The target is a DUF4286 family protein from Micromonospora.

Target sequence: MTAHRYAVLIALNEDDAEHWRGHVAADRVALTVEDSPRTVEGLRVTVVFVTPLAQRGERFCEVRAVLRRNLAKMRGASRAFHYLSEEPRP

Starting minibinder sequence: SLAEEIEELIRELERFEDLPELLRQQIENFKEDFRDLKAYARENRNNPRFTPRQRRNALEGLRQQVRFLREAIERYKAREREREREQ

Co-folded model of the target and the binder:
Amino acid sequence: MTAHRYAVLIALNEDDAEHWRGHVAADRVALTVEDSPRTVEGLRVTVVFVTPLAQRGERFCEVRAVLRRNLAKMRGASRAFHYLSEEPRP
Amino acid sequence: SLAEEIEELIRELERFEDLPELLRQQIENFKEDFRDLKAYARENRNNPRFTPRQRRNALEGLRQQVRFLREAIERYKAREREREREQ
């Protein structure tokens, strides 16, 4: 049995996540205003994207910590978080 | 350079004193993430799927995050000055 590998978007809330949906190839979302870090515990993660607003959610540090651990367990996965910018096309 | 700007911003944040643990933790988190991004860029310098544009975009995103943290710290400090004035 092979578990699927996920690209996760960390966003503030659903509106924030929807704004970025067409701009990043993510197949799971973690919301920093409401989601328990348990929603991403144990998830096999290959890449993490972070919106500019994500840090405003009170659960940001907890969600970050779980996803950082998940990335560290994946051979060949990027350990770097990919922080998104409102200025992606200068 | 953009990496040098991020280093300077982080050093600026480290000079703030008497921060609540959450804000201090966020400074350390961004230091760690910056370290990881630099390592990733070095490991992927010859990877055609990690373009110079993508590298720049990732660094710009981190810079924006550190700037937002600076704003949050400044708001905290402003509230602390207001509280002290009311005593």

All structures and binding effects described here are computed predictions, not measurements.

## Design 1: N29Q and G61W

Given N29Q and G61W, the model would expect greatly diminished binding. In the starting binder, Asn29 on helix 2 hydrogen-bonds to and rests against target Arg64, while Gly61 on helix 3 grazes target Tyr83, Leu84 and Ser85. The variant cannot be placed reliably on the target. Tryptophan may be too bulky for the space beside glycine, or the longer glutamine may disturb the bonding to Arg64.

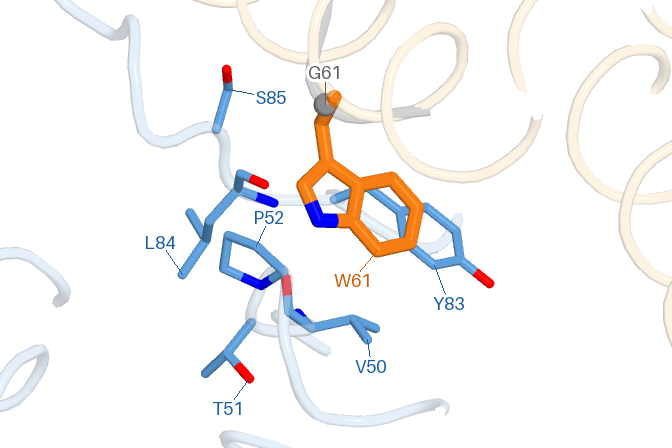
G61W laid onto the earlier pose near target Tyr83, Leu84 and Ser85, with the old residue gray, the new one orange and the target's residues blue. Each close-up shows one of several predicted models, with close polar atoms joined by dashes; the discussion ignores those that don't recur across predictions.

## Design 2: Q26I and Q65L

The Q26I and Q65L changes badly hurt predicted binding relative to the start. Binder Gln26 lies against target Cys61, and binder Gln65 hydrogen-bonds to target Gln55 and the Thr51 backbone. No dependable complex emerges. Leucine's side chain cannot form hydrogen bonds, which is one plausible cost.

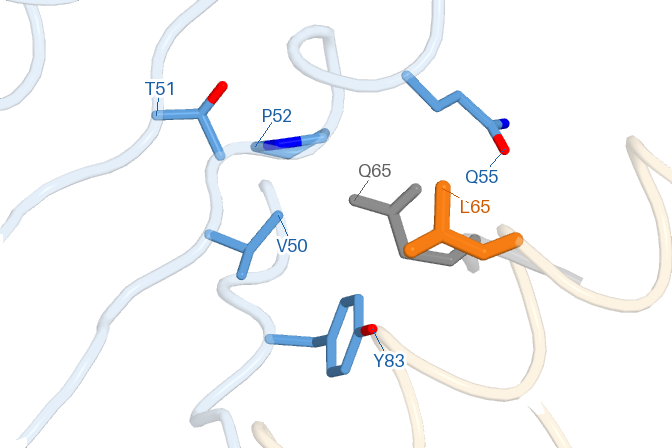
Q65L beside target Thr51, Gln55 and Tyr83.

## Design 3: D36L and L37V

As a variant of the start, the D36L and L37V design is predicted to be a far weaker binder. Originally, binder Asp36 forms a salt bridge with target Arg68, and binder Leu37 touches target Ala80. The new binding geometry is uncertain, but leucine cannot pair with a charge, and the shorter valine may fail to reach Ala80.

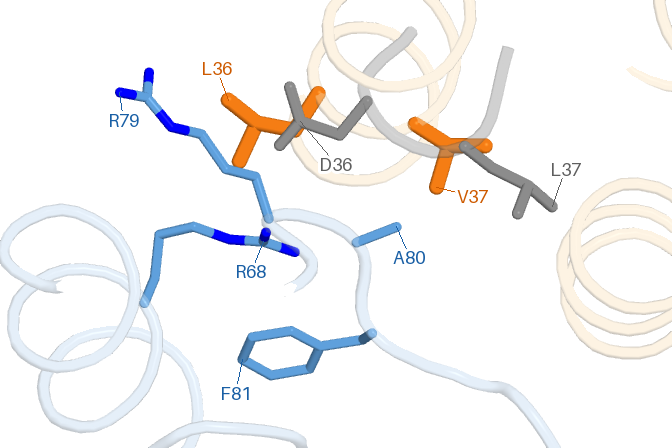
D36L and L37V near target Arg68, Arg79 and Ala80.

## Design 4: Q65N and F68H

The thing to know about Q65N with F68H is that the pair strengthens the predicted interaction. Binder Asn65, an amide one carbon shorter than glutamine, keeps the hydrogen bonds to target Gln55 and the packing against Tyr83, but gives up the bond to the Thr51 backbone. Binder His68 only brushes target Pro52, where Phe68 sits snugly, and binder Phe30 loses touch with target Phe60. These losses do not explain the gain. Both substitutions carry forward in the best design so far.

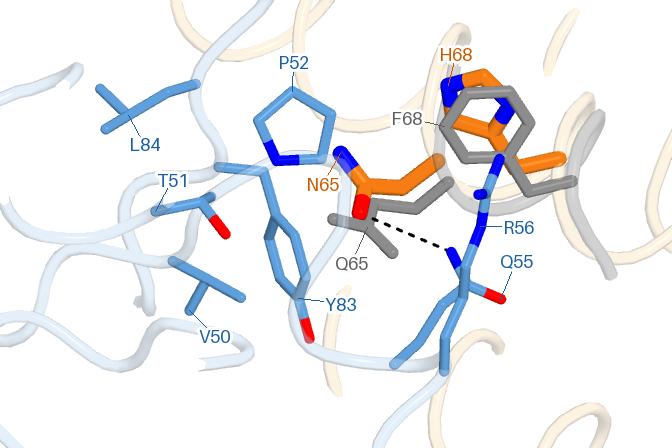
Q65N and F68H beside target Thr51, Pro52, Gln55 and Tyr83.

## Design 5: D33L and E43W

Given D33L and E43W, the model would expect much poorer binding than in design 4. Binder Asp33 forms a salt bridge with target Arg64 and a hydrogen bond with Tyr83, whereas binder Glu43 scarcely reaches target Arg79. The variant finds no convincing placement. Losing the well-connected carboxylate at 33 seems the likelier cause, though the tryptophan may contribute.

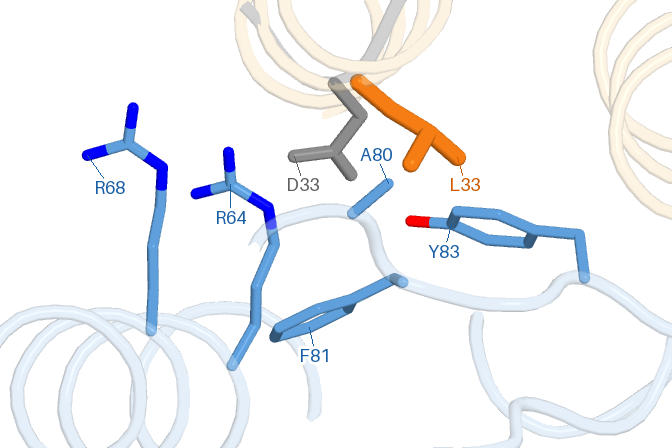
D33L laid onto the earlier pose near target Arg64 and Tyr83.

## Design 6: N29E and H68R

The N29E and H68R changes severely hurt modelled binding. Binder Glu29 gains a salt bridge to target Arg68 but abandons asparagine's contacts with target Arg64, which also loses its bridge to binder Glu32. The binder's new Arg68 hydrogen-bonds to the target's Pro52 backbone, yet brings a positive charge close to target Arg56. That repulsion and the looser hold on Arg64 probably outweigh the new bonds.

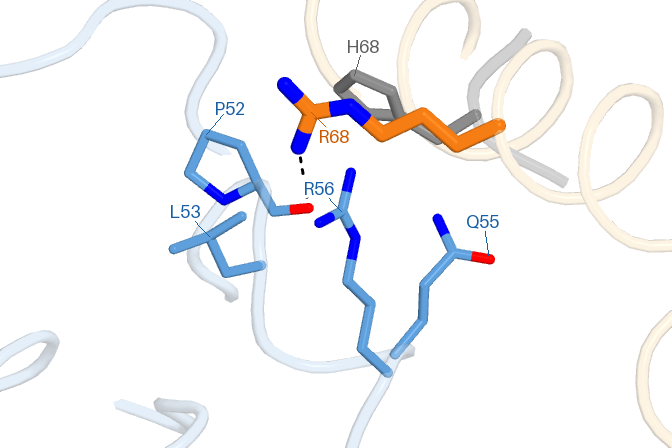
H68R beside target Pro52 and Arg56.

## Design 7: E32Q and G61D

As a variant of design 4, the E32Q and G61D design is expected to bind much more weakly. Binder Glu32 pairs with both Arg64 and Arg68 of the target, and neutral glutamine cannot sustain those salt bridges. Aspartate also adds bulk and charge where binder Gly61 approaches the target. Either could matter, but no trustworthy structure is available to tell.

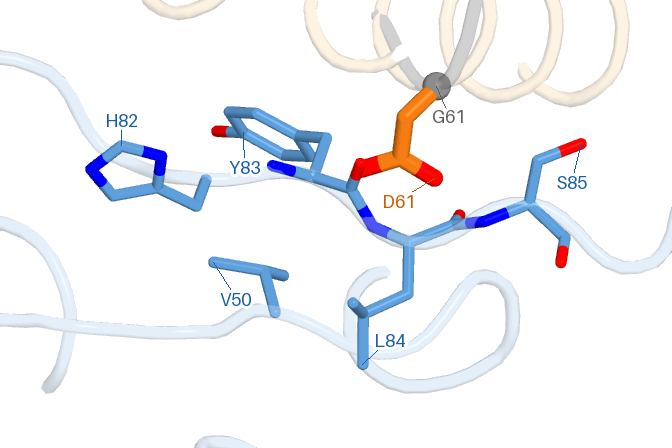
G61D laid onto the earlier pose near target Tyr83, Leu84 and Ser85.

## Design 8: N29E, D33Y and H68L

The thing to know about N29E, D33Y and H68L is that together they sharply weaken the predicted interaction. Binder Asn29 and Asp33 both hold target Arg64, while binder His68 makes only glancing contact. The bound arrangement becomes uncertain, perhaps because the polar network around Arg64 cannot accommodate a longer acid and a large neutral ring.

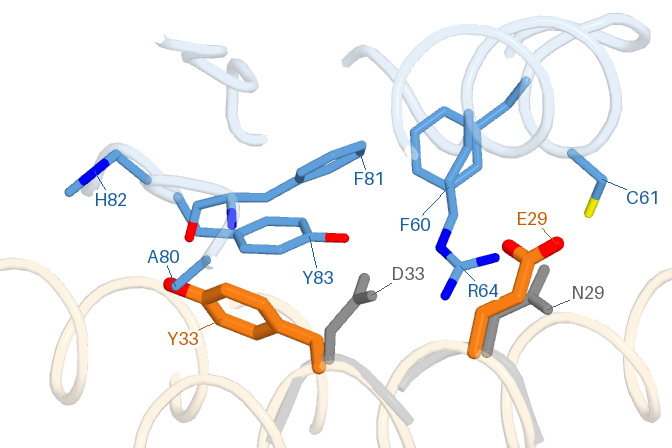
D33Y and N29E laid onto the earlier pose near target Arg64 and Tyr83.

## Design 9: E43Q and N65E

Given E43Q and N65E, the model would expect severely diminished binding. Binder Glu43 has little contact to lose, but binder Asn65 engages target Gln55 and Tyr83. Glutamate is longer and charged, and lacks the amide's hydrogen-bond donor, so it may suit this site poorly. The variant has no well-defined binding mode to confirm this.

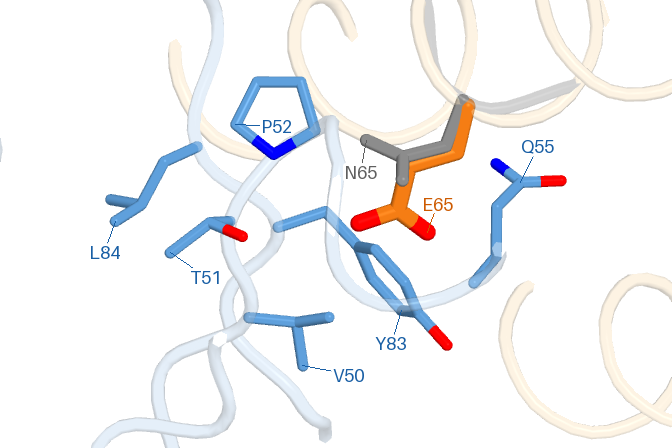
N65E laid onto the earlier pose near target Gln55 and Tyr83.

## Design 10: L22Y and N65Q

The L22Y and N65Q changes hurt predicted binding. Binder Leu22 skims target Cys61, and tyrosine finds no lasting partner in its place. Binder Gln65 keeps asparagine's contacts, regains the bond to the target's Thr51 backbone and leans on Pro52. The contacts do not account for the decline, and design 4 remains the best design so far.

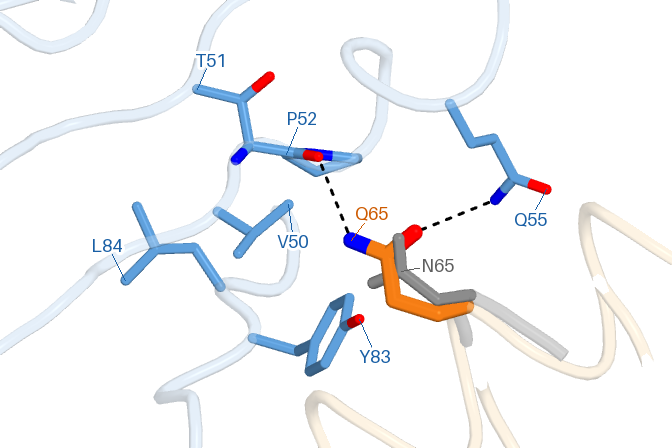
N65Q beside target Thr51, Pro52, Gln55 and Tyr83.

## Design 11: Y40S and G61K

As a variant of the best design so far, the Y40S and G61K design is a far weaker predicted binder. The ring of binder Tyr40 lies against target Ser78 and Ala80, a surface serine is probably too small to cover. Lysine may also crowd the target loop facing binder Gly61. Both ideas are tentative, since the variant cannot be positioned with confidence.

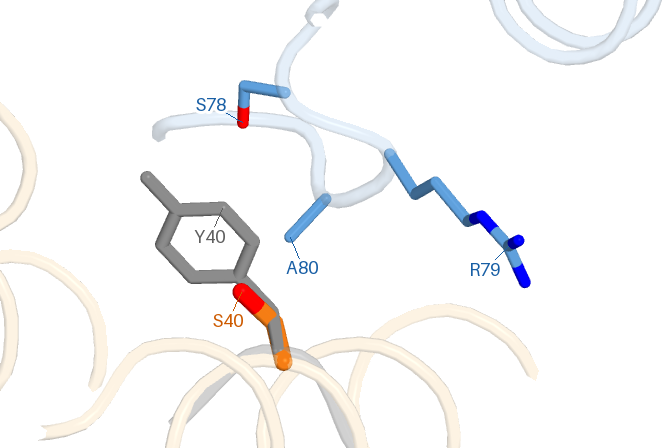
Y40S laid onto the earlier pose near target Ser78, Arg79 and Ala80.

## Design 12: D36S, Y40K and E43R

The thing to know about D36S, Y40K and E43R is that they greatly weaken the computed interaction. They remove the binder's Asp36, which pairs with target Arg68, and its Tyr40 ring, while adding positive charges near target Arg79. No reliable complex results, plausibly because a more positive helix is a poor match for this arginine-rich surface.

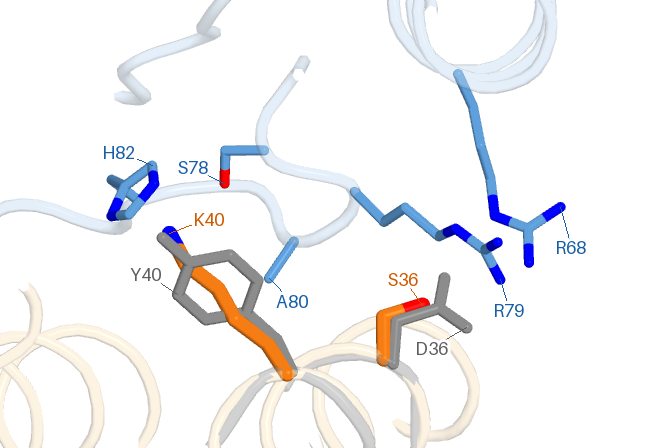
Y40K and D36S laid onto the earlier pose near target Arg68, Arg79 and Ala80.

## Design 13: G61E and N65V

Given G61E and N65V, the model would expect far weaker binding. Valine lacks the amide that binder Asn65 offers target Gln55, and glutamate needs room that glycine does not. The placement is again uncertain. Aromatic, acidic and basic replacements of binder Gly61 all accompany large losses, suggesting limited space, although none is tested alone.

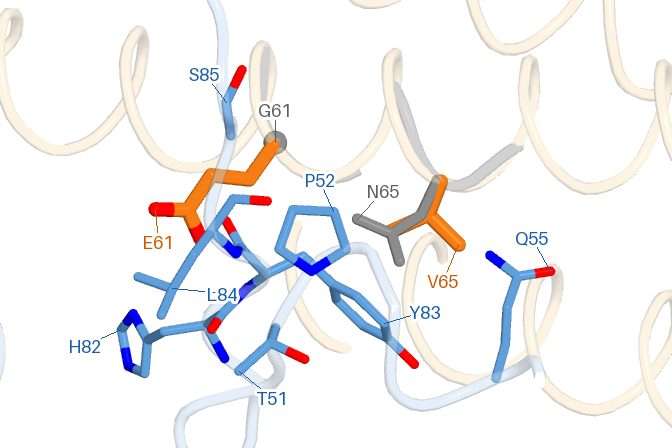
N65V and G61E laid onto the earlier pose near target Gln55, Tyr83 and Ser85.

## Design 14: Y40E, E60I and H68F

The Y40E, E60I and H68F changes help predicted binding. Where tyrosine offers only packing, binder Glu40 hydrogen-bonds to target Ser78 and the Arg79 backbone, and its charge should suit this basic region. Binder Ile60 replaces an unengaged glutamate and contacts target Glu87, which gains a salt bridge to binder Arg67. The restored binder Phe68 settles against target Pro52. Any of these may contribute, and all carry forward with Asn65 in the best design so far.

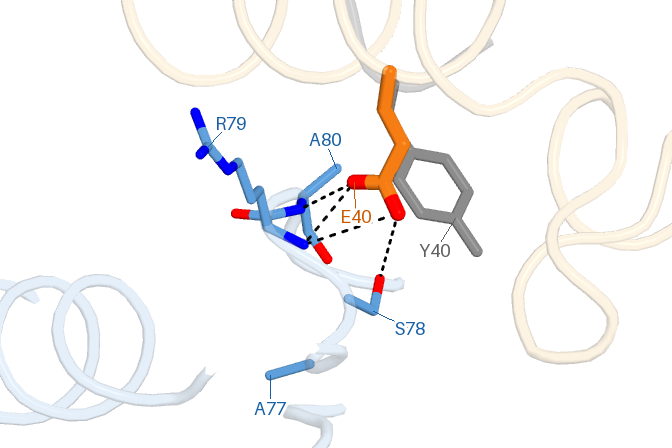
Y40E beside target Ser78, Arg79 and Ala80.

## Design 15: E40Y and N65Q

As a variant of design 14, the E40Y and N65Q design is predicted to be a much weaker binder. Binder Tyr40 rests on target Ser78 and Ala80 without glutamate's hydrogen bonds. Binder Gln65 adds bonds to the target backbone at Thr51 and Pro52, but binder Gln64 and Arg67 lose their links to target Ser85, Glu86 and Glu87. The result supports Glu40 and Asn65 as a pair, without separating them.

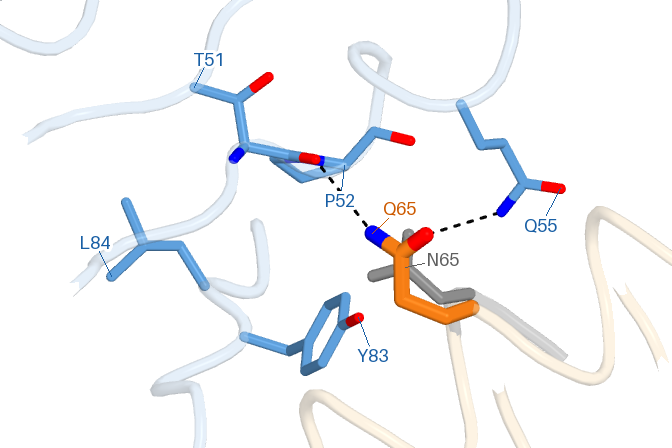
N65Q near target Thr51, Pro52 and Gln55.

## Design 16: L37K and N65Q

The thing to know about L37K with N65Q is that the pair weakens the predicted interaction relative to design 14. Binder Lys37 still touches target Ala80 and adds a hydrogen bond to the Phe81 backbone, while binder Gln65 again bonds to target Thr51. Elsewhere, binder Leu22 gains contact with target Cys61, but binder Glu40 loses its packing against target Ser78, and binder Gln64 its bond to target Glu86. These mixed changes give no clear explanation, though every return to Gln65 accompanies a decline.

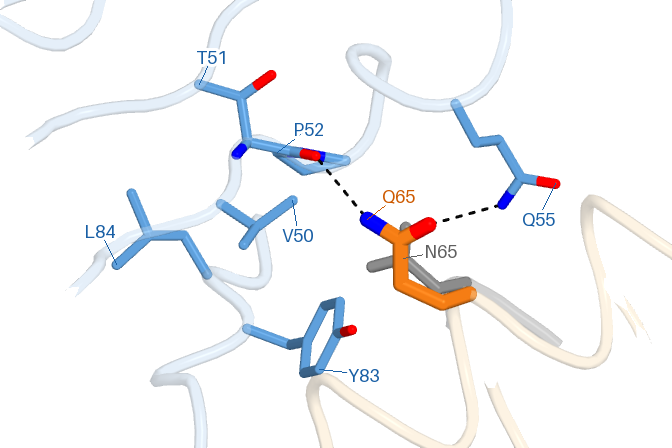
N65Q near target Thr51, Gln55 and Tyr83.

## Design 17: A58L and Q64E

Given A58L and Q64E, the model would expect improved binding. Binder Leu58 reaches target His82, which alanine only grazes. Binder Glu64 gives up glutamine's hydrogen bonds to target Ser85 and Glu86, and contacts with target Glu87 also disappear. Meanwhile, binder Leu22 and Ala39 settle against target Cys61 and Arg79, respectively, and binder Glu40 hydrogen-bonds to His82. A closer fit around His82 may outweigh the losses. Both substitutions are kept.

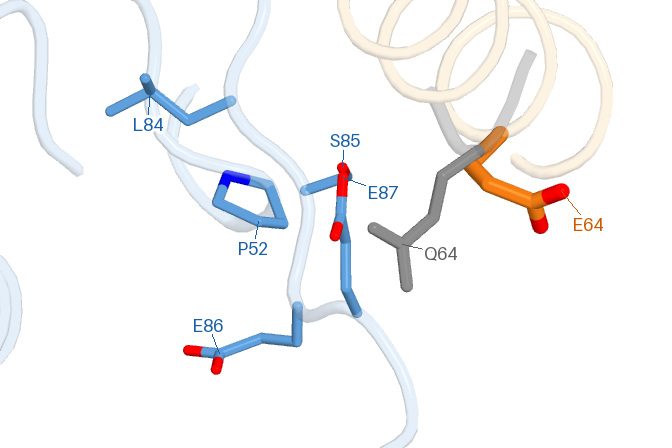
Q64E near target Ser85, Glu86 and Glu87.

## What the predictions favor

Design 17 is the best overall, with a confidently modelled interface and far better predicted binding than the start. It carries Y40E, A58L, E60I, Q64E and Q65N.

Final sequence: SLAEEIEELIRELERFEDLPELLRQQIENFKEDFRDLKAEARENRNNPRFTPRQRRNLLIGLRENVRFLREAIERYKAREREREREQ

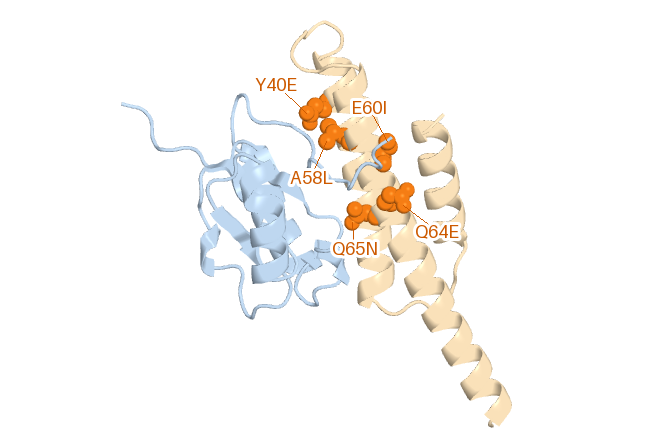
The final complex, with the target pale blue, the binder pale orange and the side chains that differ from the start as orange spheres.

Because substitutions always come in groups, preferences at single positions are inferences. On binder helix 2, the predictions favor an acidic face. Glu32, Asp33 and Asp36 pair with the target's Arg64 and Arg68, supported by the short amide of binder Asn29. Binder Glu40 hydrogen-bonds to the target loop from Arg79 to His82, and binder Glu43 pairs with Arg79. Binder Leu22, Gln26, Phe30 and Leu37 supply the surrounding packing.

On binder helix 3, they favor a short, neutral amide at 65 facing target Gln55, and glycine at 61. Around these sit hydrophobic side chains: Leu58 against target His82, Leu62 against target Tyr83, and Phe68 against target Gln55 and Arg56. Binder Ile60 and Glu64 are retained without steady target contacts.

The predictions disfavor removing the central acids of helix 2, placing positive charge near the target's arginines, enlarging binder Gly61, and putting a hydrophobic, charged or longer side chain at binder position 65, even one that makes extra hydrogen bonds.